# Nanobody mutations against a Mollyvirus tail protein

This largely helical site on the Mollyvirus tail protein mixes acidic, basic and nonpolar side chains. A binder must cover the greasy patches without leaving nearby charges buried and unpaired.

Target sequence: MLAVRLPKNLTKKVRALKKLANLNEEFVEENIKAFAEMFYDRLMLHIENQDLGWRPLSTDYLEWKRSEGKSTKIWVKDGVLQKEIKLMRITDENLWFVGIDGTATYPDSDIPVSMIAAVMEYGSPSKGIPARPLFRPSRQEVIKEIKVIIERNNQRFLAKLKKEIG

Starting nanobody: QVQLQESGGGLVQPGGSLRLSCAASGRTSKYYIMSWFRQAPGKEREFVATAYRFSGLTFYADSVQGRFTVSRDNAKNTVYLQMNSLKPEDTAVYYCAISSRGTSLDDVDYWGQGTQVTVSS

The predicted pose of the binder on its target:
């Protein structure tokens, strides 16, 4: 390995470049987090407002849910389905998860919550269950909306950059 | 059919603090983004801060980052703006805003009437 003595102002420039790289990584992390948080908010909004044009639940099933004191909202079920939609950071990577952990199960059975969510999202033709997409349309909406947040975060990043090199 | 009522404005000296409140009433369920904007005399209305309903996402204009904190109480449909280390440049009418789509000026569905904040000796 070749060792080279560098001038002091070159060493200062290398330190400045490292600070710029760290600021850029922070900027990317902030935008990934913002996207995940916006996506989570959009999912919850659509569940609350029932505004994605889903095929209604059958009349018999609705009556059964009402007689049991259960929510009649699609994507809620016994409350477990909605509650298992999580926003969390993936510990080993700079990534965020919005969804249902594959290990979550319903309290009264071993049925994975993620399996029920997949049936809700994509339907099950063999069981006559129509698709009631929540995740796919919500993601598309957030992709359109994220531009304002990225622009504001970009302005903050540029202000930090100006201070570091100013 | 949404009404926004701001409160908490007033006169304060530089370095002082104020806490603004904005209570939303009416049919608020689809309006999940609450924001603060401000307008100084002779200037355009500008974004200050926003709070999302479910995730707790907040973000701020560069000029207030680190000095202002937005928070919300979803049970009361109320957003707060804690303003610390106030400067004369913060003097403006502060407006509460509510939206269902995004956080830009064009996305705002309803505005409050505004509350005056004056930072002066």
């Amino acid at each position: 390995m070749l060792a080279v003595r560098l001038p002091k102002n070159l060493t200062k420039k290398v330190r400045a470049l490292k600070k710029l790289a760290n600021l850029n990584e922070e900027f990317v992390e902030e935008n990934i987090k913002a996207f995940a948080e916006m996506f989570y908010d959009r999912l919850m909004l659509h569940i609350e407002n029932q505004d994605l044009g889903w095929r209604p639940l059958s009349t018999d099933y609705l009556e059964w849910k009402r007689s049991e004191g259960k929510s009649t909202k699609i994507w809620v079920k016994d409350g477990v389905l909605q509650k298992e939609i999580k926003l969390m950071r993936i510990t080993d990577e700079n990534l965020w998860f919005v969804g249902i952990d594959g290990t979550a199960t319903y309290p009264d059975s071993d049925i994975p919550v993620s399996m029920i969510a997949a049936v809700m999202e994509y339907g099950s033709p063999s069981k006559g269950i129509p698709a009631r997409p929540l995740f796919r349309p919500s993601r598309q909406e957030v992709i359109k909306e994220i531009k304002v947040i990225i622009e504001r975060n970009n302005q903050r990043f540029l202000a930090k950059l100006k201070k570091e090199i100013g | 059919q949404v009404q926004l009522q701001e409160s908490g404005g007033g006169l304060v000296q530089p370095g002082g603090s104020l806490r603004l409140s904005c209570a939303a009433s009416g049919r608020t369920s689809k309006y999940y983004i609450m924001s603060w904007f401000r307008q100084a005399p002779g200037k355009e209305r500008e974004f200050v801060a926003t709070a999302y309903r479910f995730s707790g996402l907040t973000f701020y204009a560069d000029s207030v980052q680190g000095r202002f904190t937005v928070s919300r109480d979803n049970a009361k449909n109320t957003v707060y703006l804690q303003m610390n280390s106030l400067k004369p440049e913060d003097t403006a009418v502060y407006y509460c805003a509510i939206s269902s789509r995004g956080t830009s000026l064009d996305d705002v569905d309803y505005w409050g009437q505004g509350t005056q904040v004056t930072v002066s000796s």

Each reported effect rests on a computed assessment of a predicted structure, with nothing measured. Numbering is sequential along each chain, not by an antibody scheme. Mutations are always in the binder, and each candidate is built from and compared with the working design, the best so far.

## 1. Y32T + F54L + F59S

Binder Y32 lies against target D41, R42 and L45, hydrogen bonding to R42. Binder F54 covers target Y40, D41, M44 and L45, while binder F59 meets target I149. The candidate ranks worse and has no reliable pose. Shrinking three aromatics together may remove too much contact surface.

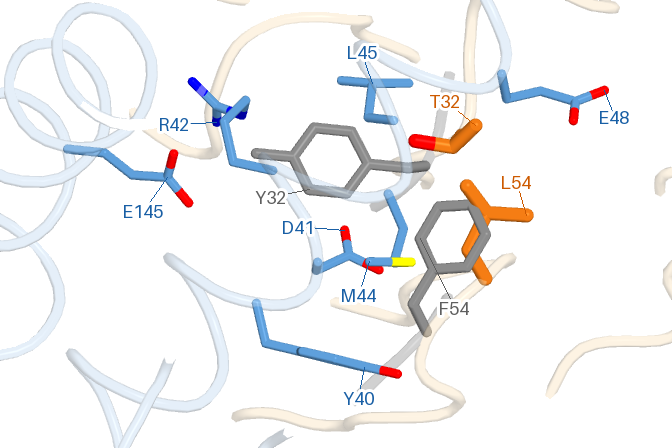
F54L and Y32T near target D41, R42, M44 and L45, with old side chains gray, new ones orange and target residues blue. In every panel, a dashed line is a polar contact in that particular model; some don't hold up in repeat predictions, and the text doesn't count them.

## 2. S55N + L57Y

In CDR2, S55 hydrogen bonds to target D41 and the E37 backbone, and L57 rests on target A34, E37 and M38. This pair ranks lower. Its placement is uncertain, but larger side chains could crowd the helix.

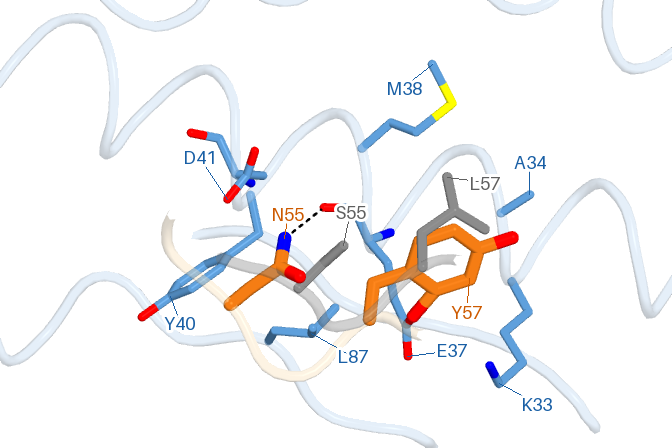
S55N and L57Y beside target A34, E37, M38 and D41.

## 3. F54V + R101K

Binder F54 sits by target M44 and L45, and R101 in CDR3 makes a backbone hydrogen bond with target R42. The result ranks worse, without a dependable structure. Lysine keeps the charge, whereas valine plausibly covers less nonpolar surface than the ring.

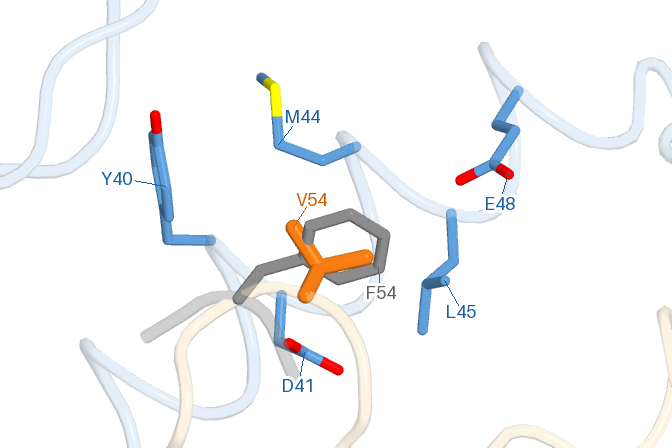
F54V near target Y40, D41, M44 and L45.

## 4. Y52D + S55E

Binder Y52 contacts target M38 and D41, and binder S55 bonds to target E37 and D41. The candidate ranks lower and cannot be placed with confidence. Repulsion between the added carboxylates and the acidic target residues is a likely cause.

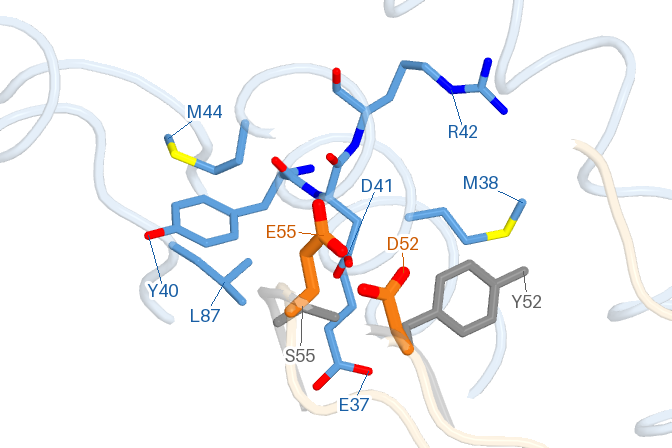
S55E and Y52D, overlaid on the earlier pose, near target E37, M38 and D41.

## 5. S55R + L57I

Both original residues touch target E37, serine through a hydrogen bond and leucine through packing. Again the candidate ranks worse, with an unresolved pose. Amide, acidic and basic replacements of binder S55 have all ranked lower, suggesting limited room, although each comes with another mutation.

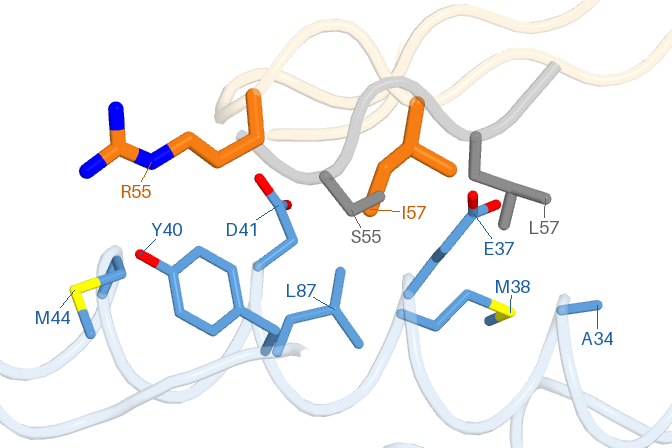
S55R and L57I near target A34, E37, M38 and D41.

## 6. S29I + F59W

S29 in CDR1 grazes target L45, E48 and N49, while binder F59 leans on target I149. The larger pair ranks lower. No trustworthy pose emerges, so contacts cannot explain the loss.

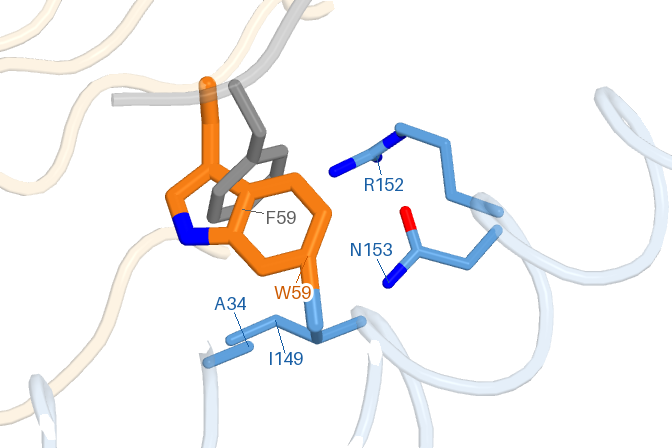
F59W near target A34, I149, R152 and N153.

## 7. Y32D + G56L

Binder Y32 contacts target D41, R42 and L45, and binder G56 only brushes target D41. This candidate ranks better and becomes the working design.

Binder D32 forms a salt bridge with target R42 and retains the L45 contact, though it sits near the like charge of target D41. Binder L56 skims target E37. Binder L57 and S100 gain backbone hydrogen bonds to target E37 and R42, respectively, while binder S55 loses bonds to target E37 and D41. The salt bridge may outweigh the repulsion, but neither mutation is tested alone.

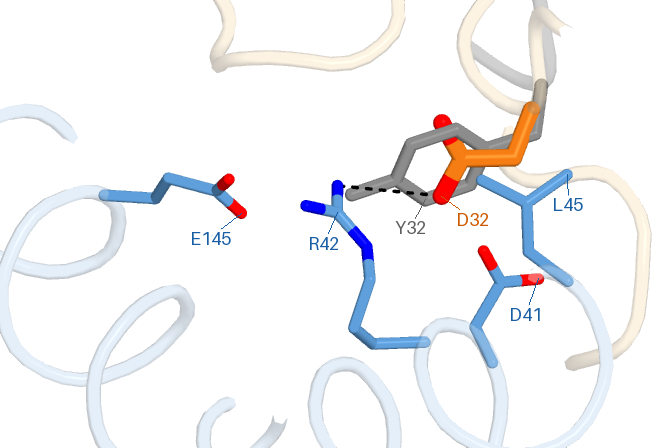
Y32D among target D41, R42, L45 and E145.

## 8. D32N + F59Y + T103F

Binder D32 pairs with target R42, binder F59 contacts target A34 and I149, and T103 in CDR3 hydrogen bonds to target R152. The combination ranks higher, and all three mutations carry forward.

Binder N32 trades the salt bridge for a hydrogen bond to target D41. Binder F103 lies against target I149 and R152, while binder Y59 only grazes target I149 and N153. Framework D62 gains a salt bridge to target R156. Relieved repulsion and new nonpolar packing may both contribute.

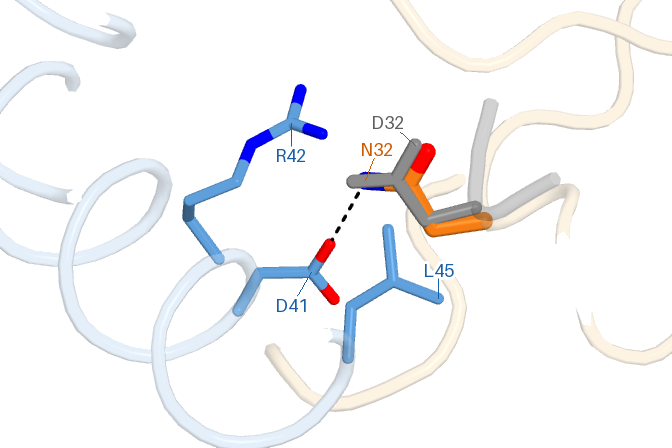
D32N beside target D41, R42 and L45.

## 9. N32E + F103P

Binder N32 bonds to target D41 and touches L45, and binder F103 covers target I149 and R152. The candidate ranks far worse, with no credible pose. Glutamate returns negative charge on a longer side chain, while proline removes the aromatic ring and may distort CDR3.

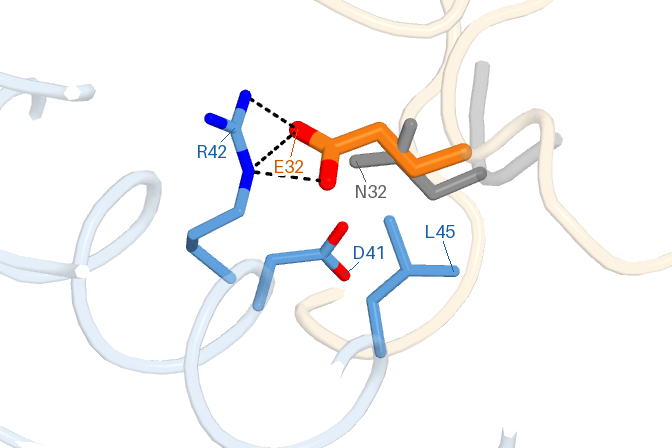
N32E near target D41, R42 and L45.

## 10. L57A + Y59F

Binder L57 rests on target A34, E37 and M38, with a backbone bond to E37. Binder Y59 lightly contacts target I149 and N153. This pair ranks better and becomes the working design.

Binder A57 keeps only its packing against target E37, and the restored F59 settles against target A34 and I149. The smaller residue may let CDR2 seat more comfortably, though the contacts do not establish this.

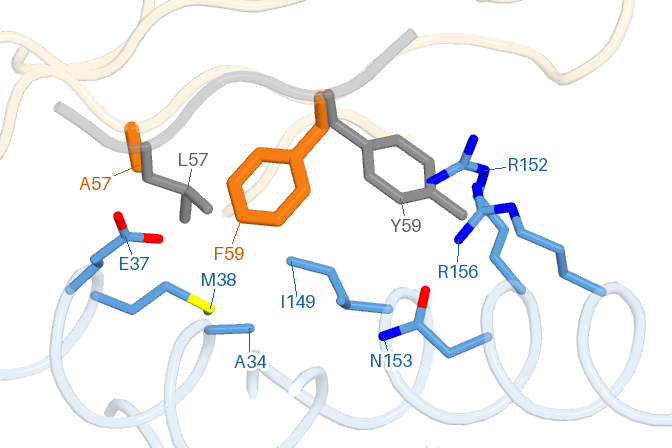
Y59F and L57A near target A34, E37, M38 and I149.

## 11. L56G + F59Y

Binder L56 has no consistent target contact, whereas binder F59 meets target A34 and I149. The ranking is about the same, so the working design stays.

Binder Y59 preserves both contacts and hydrogen bonds to target E37, while binder G56 brushes target D41. Binder S55 gains a bond to D41 as binder R53 loses one. Either ring appears acceptable at position 59.

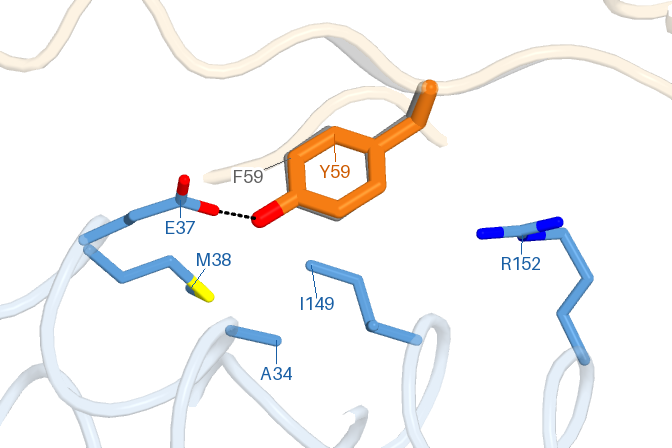
F59Y near target A34, E37 and I149.

## 12. N32Y + R53E

Binder N32 hydrogen bonds to target D41. Binder R53 reaches the same residue through its backbone and forms a salt bridge with target E48. The candidate ranks far lower and lacks a reliable pose. Glutamate would probably repel target E48, and tyrosine gives up the amide beside D41.

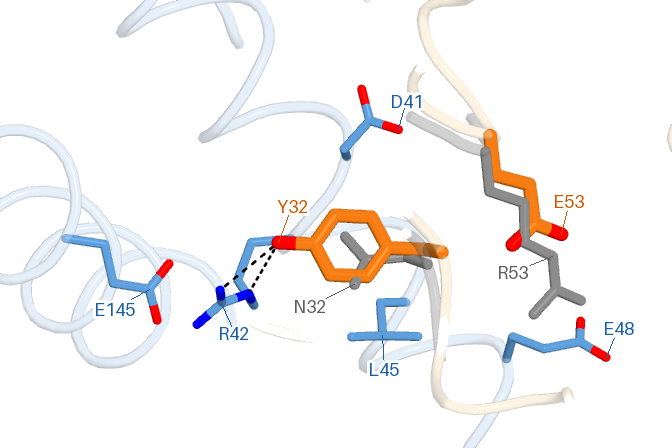
N32Y and R53E near target D41, R42, L45 and E48.

## 13. S29R + Y52K + A57K

Binder S29 now hydrogen bonds to target N49, binder Y52 contacts target M38 and D41, and binder A57 touches target E37. The basic trio ranks far worse, leaving placement uncertain. Long cationic side chains may fit poorly here despite the nearby acids.

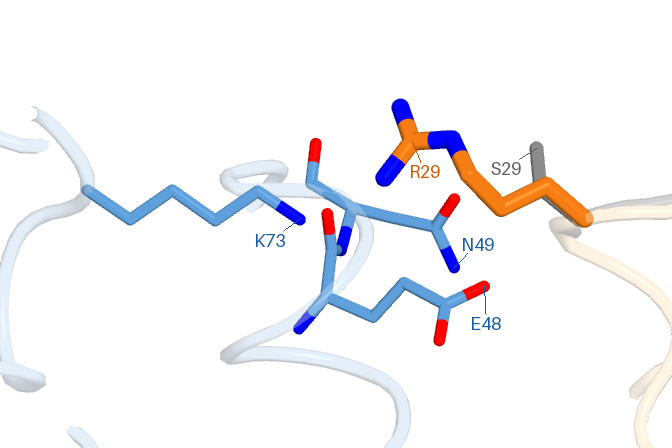
S29R, overlaid on the earlier pose, near target E48, N49 and K73.

## 14. S29V + S100H

Binder S29 bonds to target N49, and binder S100 makes a backbone bond with target R42. This pair ranks far lower.

Binder V29 has no lasting contact, and binder H100 only skims target R42. Binder N32 also loses target D41, and binder S55 loses its bond to the target E37 backbone. These wider losses suggest that the bulkier residues shift the loops.

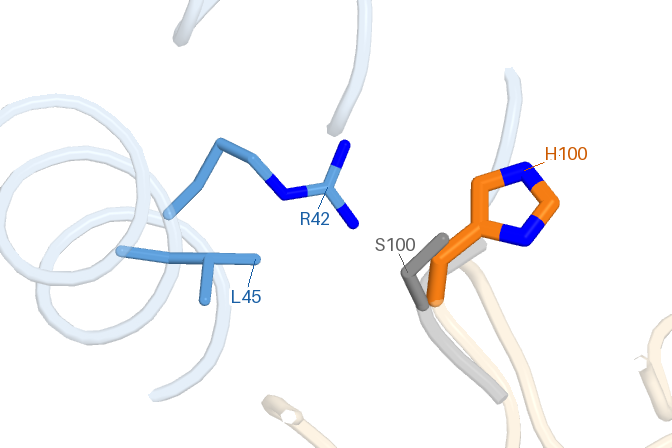
S100H beside target R42 and L45.

## 15. L56S + R101K

Binder L56 makes no regular contact, and binder R101 now only grazes target R42 and E145. The ranking is essentially unchanged, and neither mutation is kept.

Binder K101 makes the same light contacts, binder S56 brushes target E37, and binder F59 adds target M38. Both mutated positions seem peripheral, which points tentatively to F54V as the liability in candidate 3.

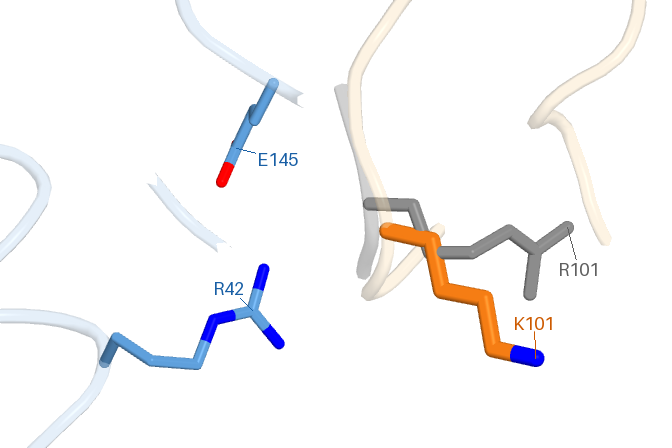
R101K near target R42 and E145.

## 16. N32G + R53Y

Binder N32 contacts target D41 and L45, while binder R53 bonds to target D41 and pairs with E48. The candidate ranks far worse.

Binder G32 loses steady contact, and binder Y53 retains the backbone bond but not the salt bridge. Binder S29 also releases target N49. Losing these polar anchors together probably accounts for the drop.

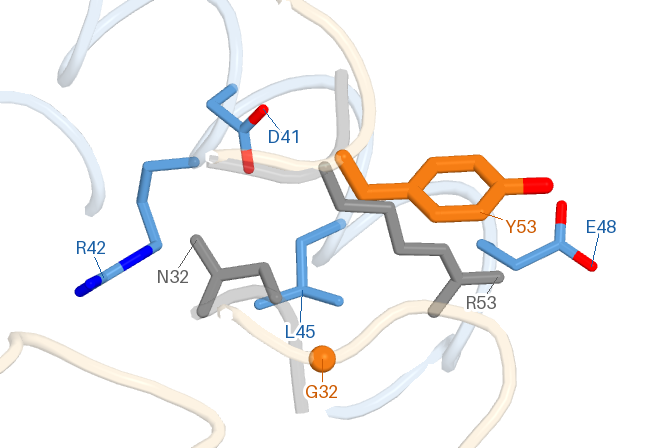
R53Y and N32G near target D41, R42, L45 and E48.

## The best design

Candidate 10 is the overall best, carrying Y32N + G56L + L57A + T103F. It ranks far better than the start, and its interface is predicted with confidence.

Final nanobody: QVQLQESGGGLVQPGGSLRLSCAASGRTSKYNIMSWFRQAPGKEREFVATAYRFSLATFYADSVQGRFTVSRDNAKNTVYLQMNSLKPEDTAVYYCAISSRGFSLDDVDYWGQGTQVTVSS

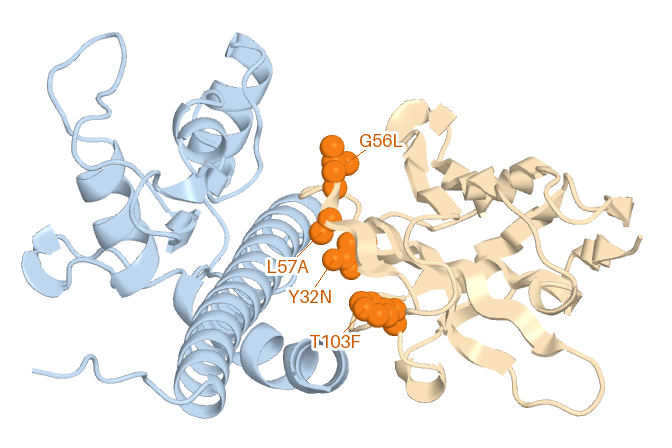
The final complex, with the target pale blue, the binder pale orange and side chains that differ from the start as orange spheres.

## What this target wants from a binder

The predictions favor hydrogen bonds around target D41, supplied by a compact amide at binder position 32 and the backbone of binder residues 53 to 55. Aromatics cover the nonpolar patches: binder Y52 on target M38, binder F54 on target M44 and L45, and binder F59 and F103 on target I149. Salt bridges join binder R53 to target E48 and binder D62 to target R156.

Small residues are favored at binder positions 29, 55, 57 and 100, facing target N49, E37 and R42. Position 56 appears tolerant, position 59 accepts tyrosine, and position 101 accepts lysine.

The predictions disfavor acids at binder positions 52, 53 and 55, bulk in place of the contacting serines, and loss of the interface aromatics. Because every candidate combines mutations, these individual preferences remain inferences.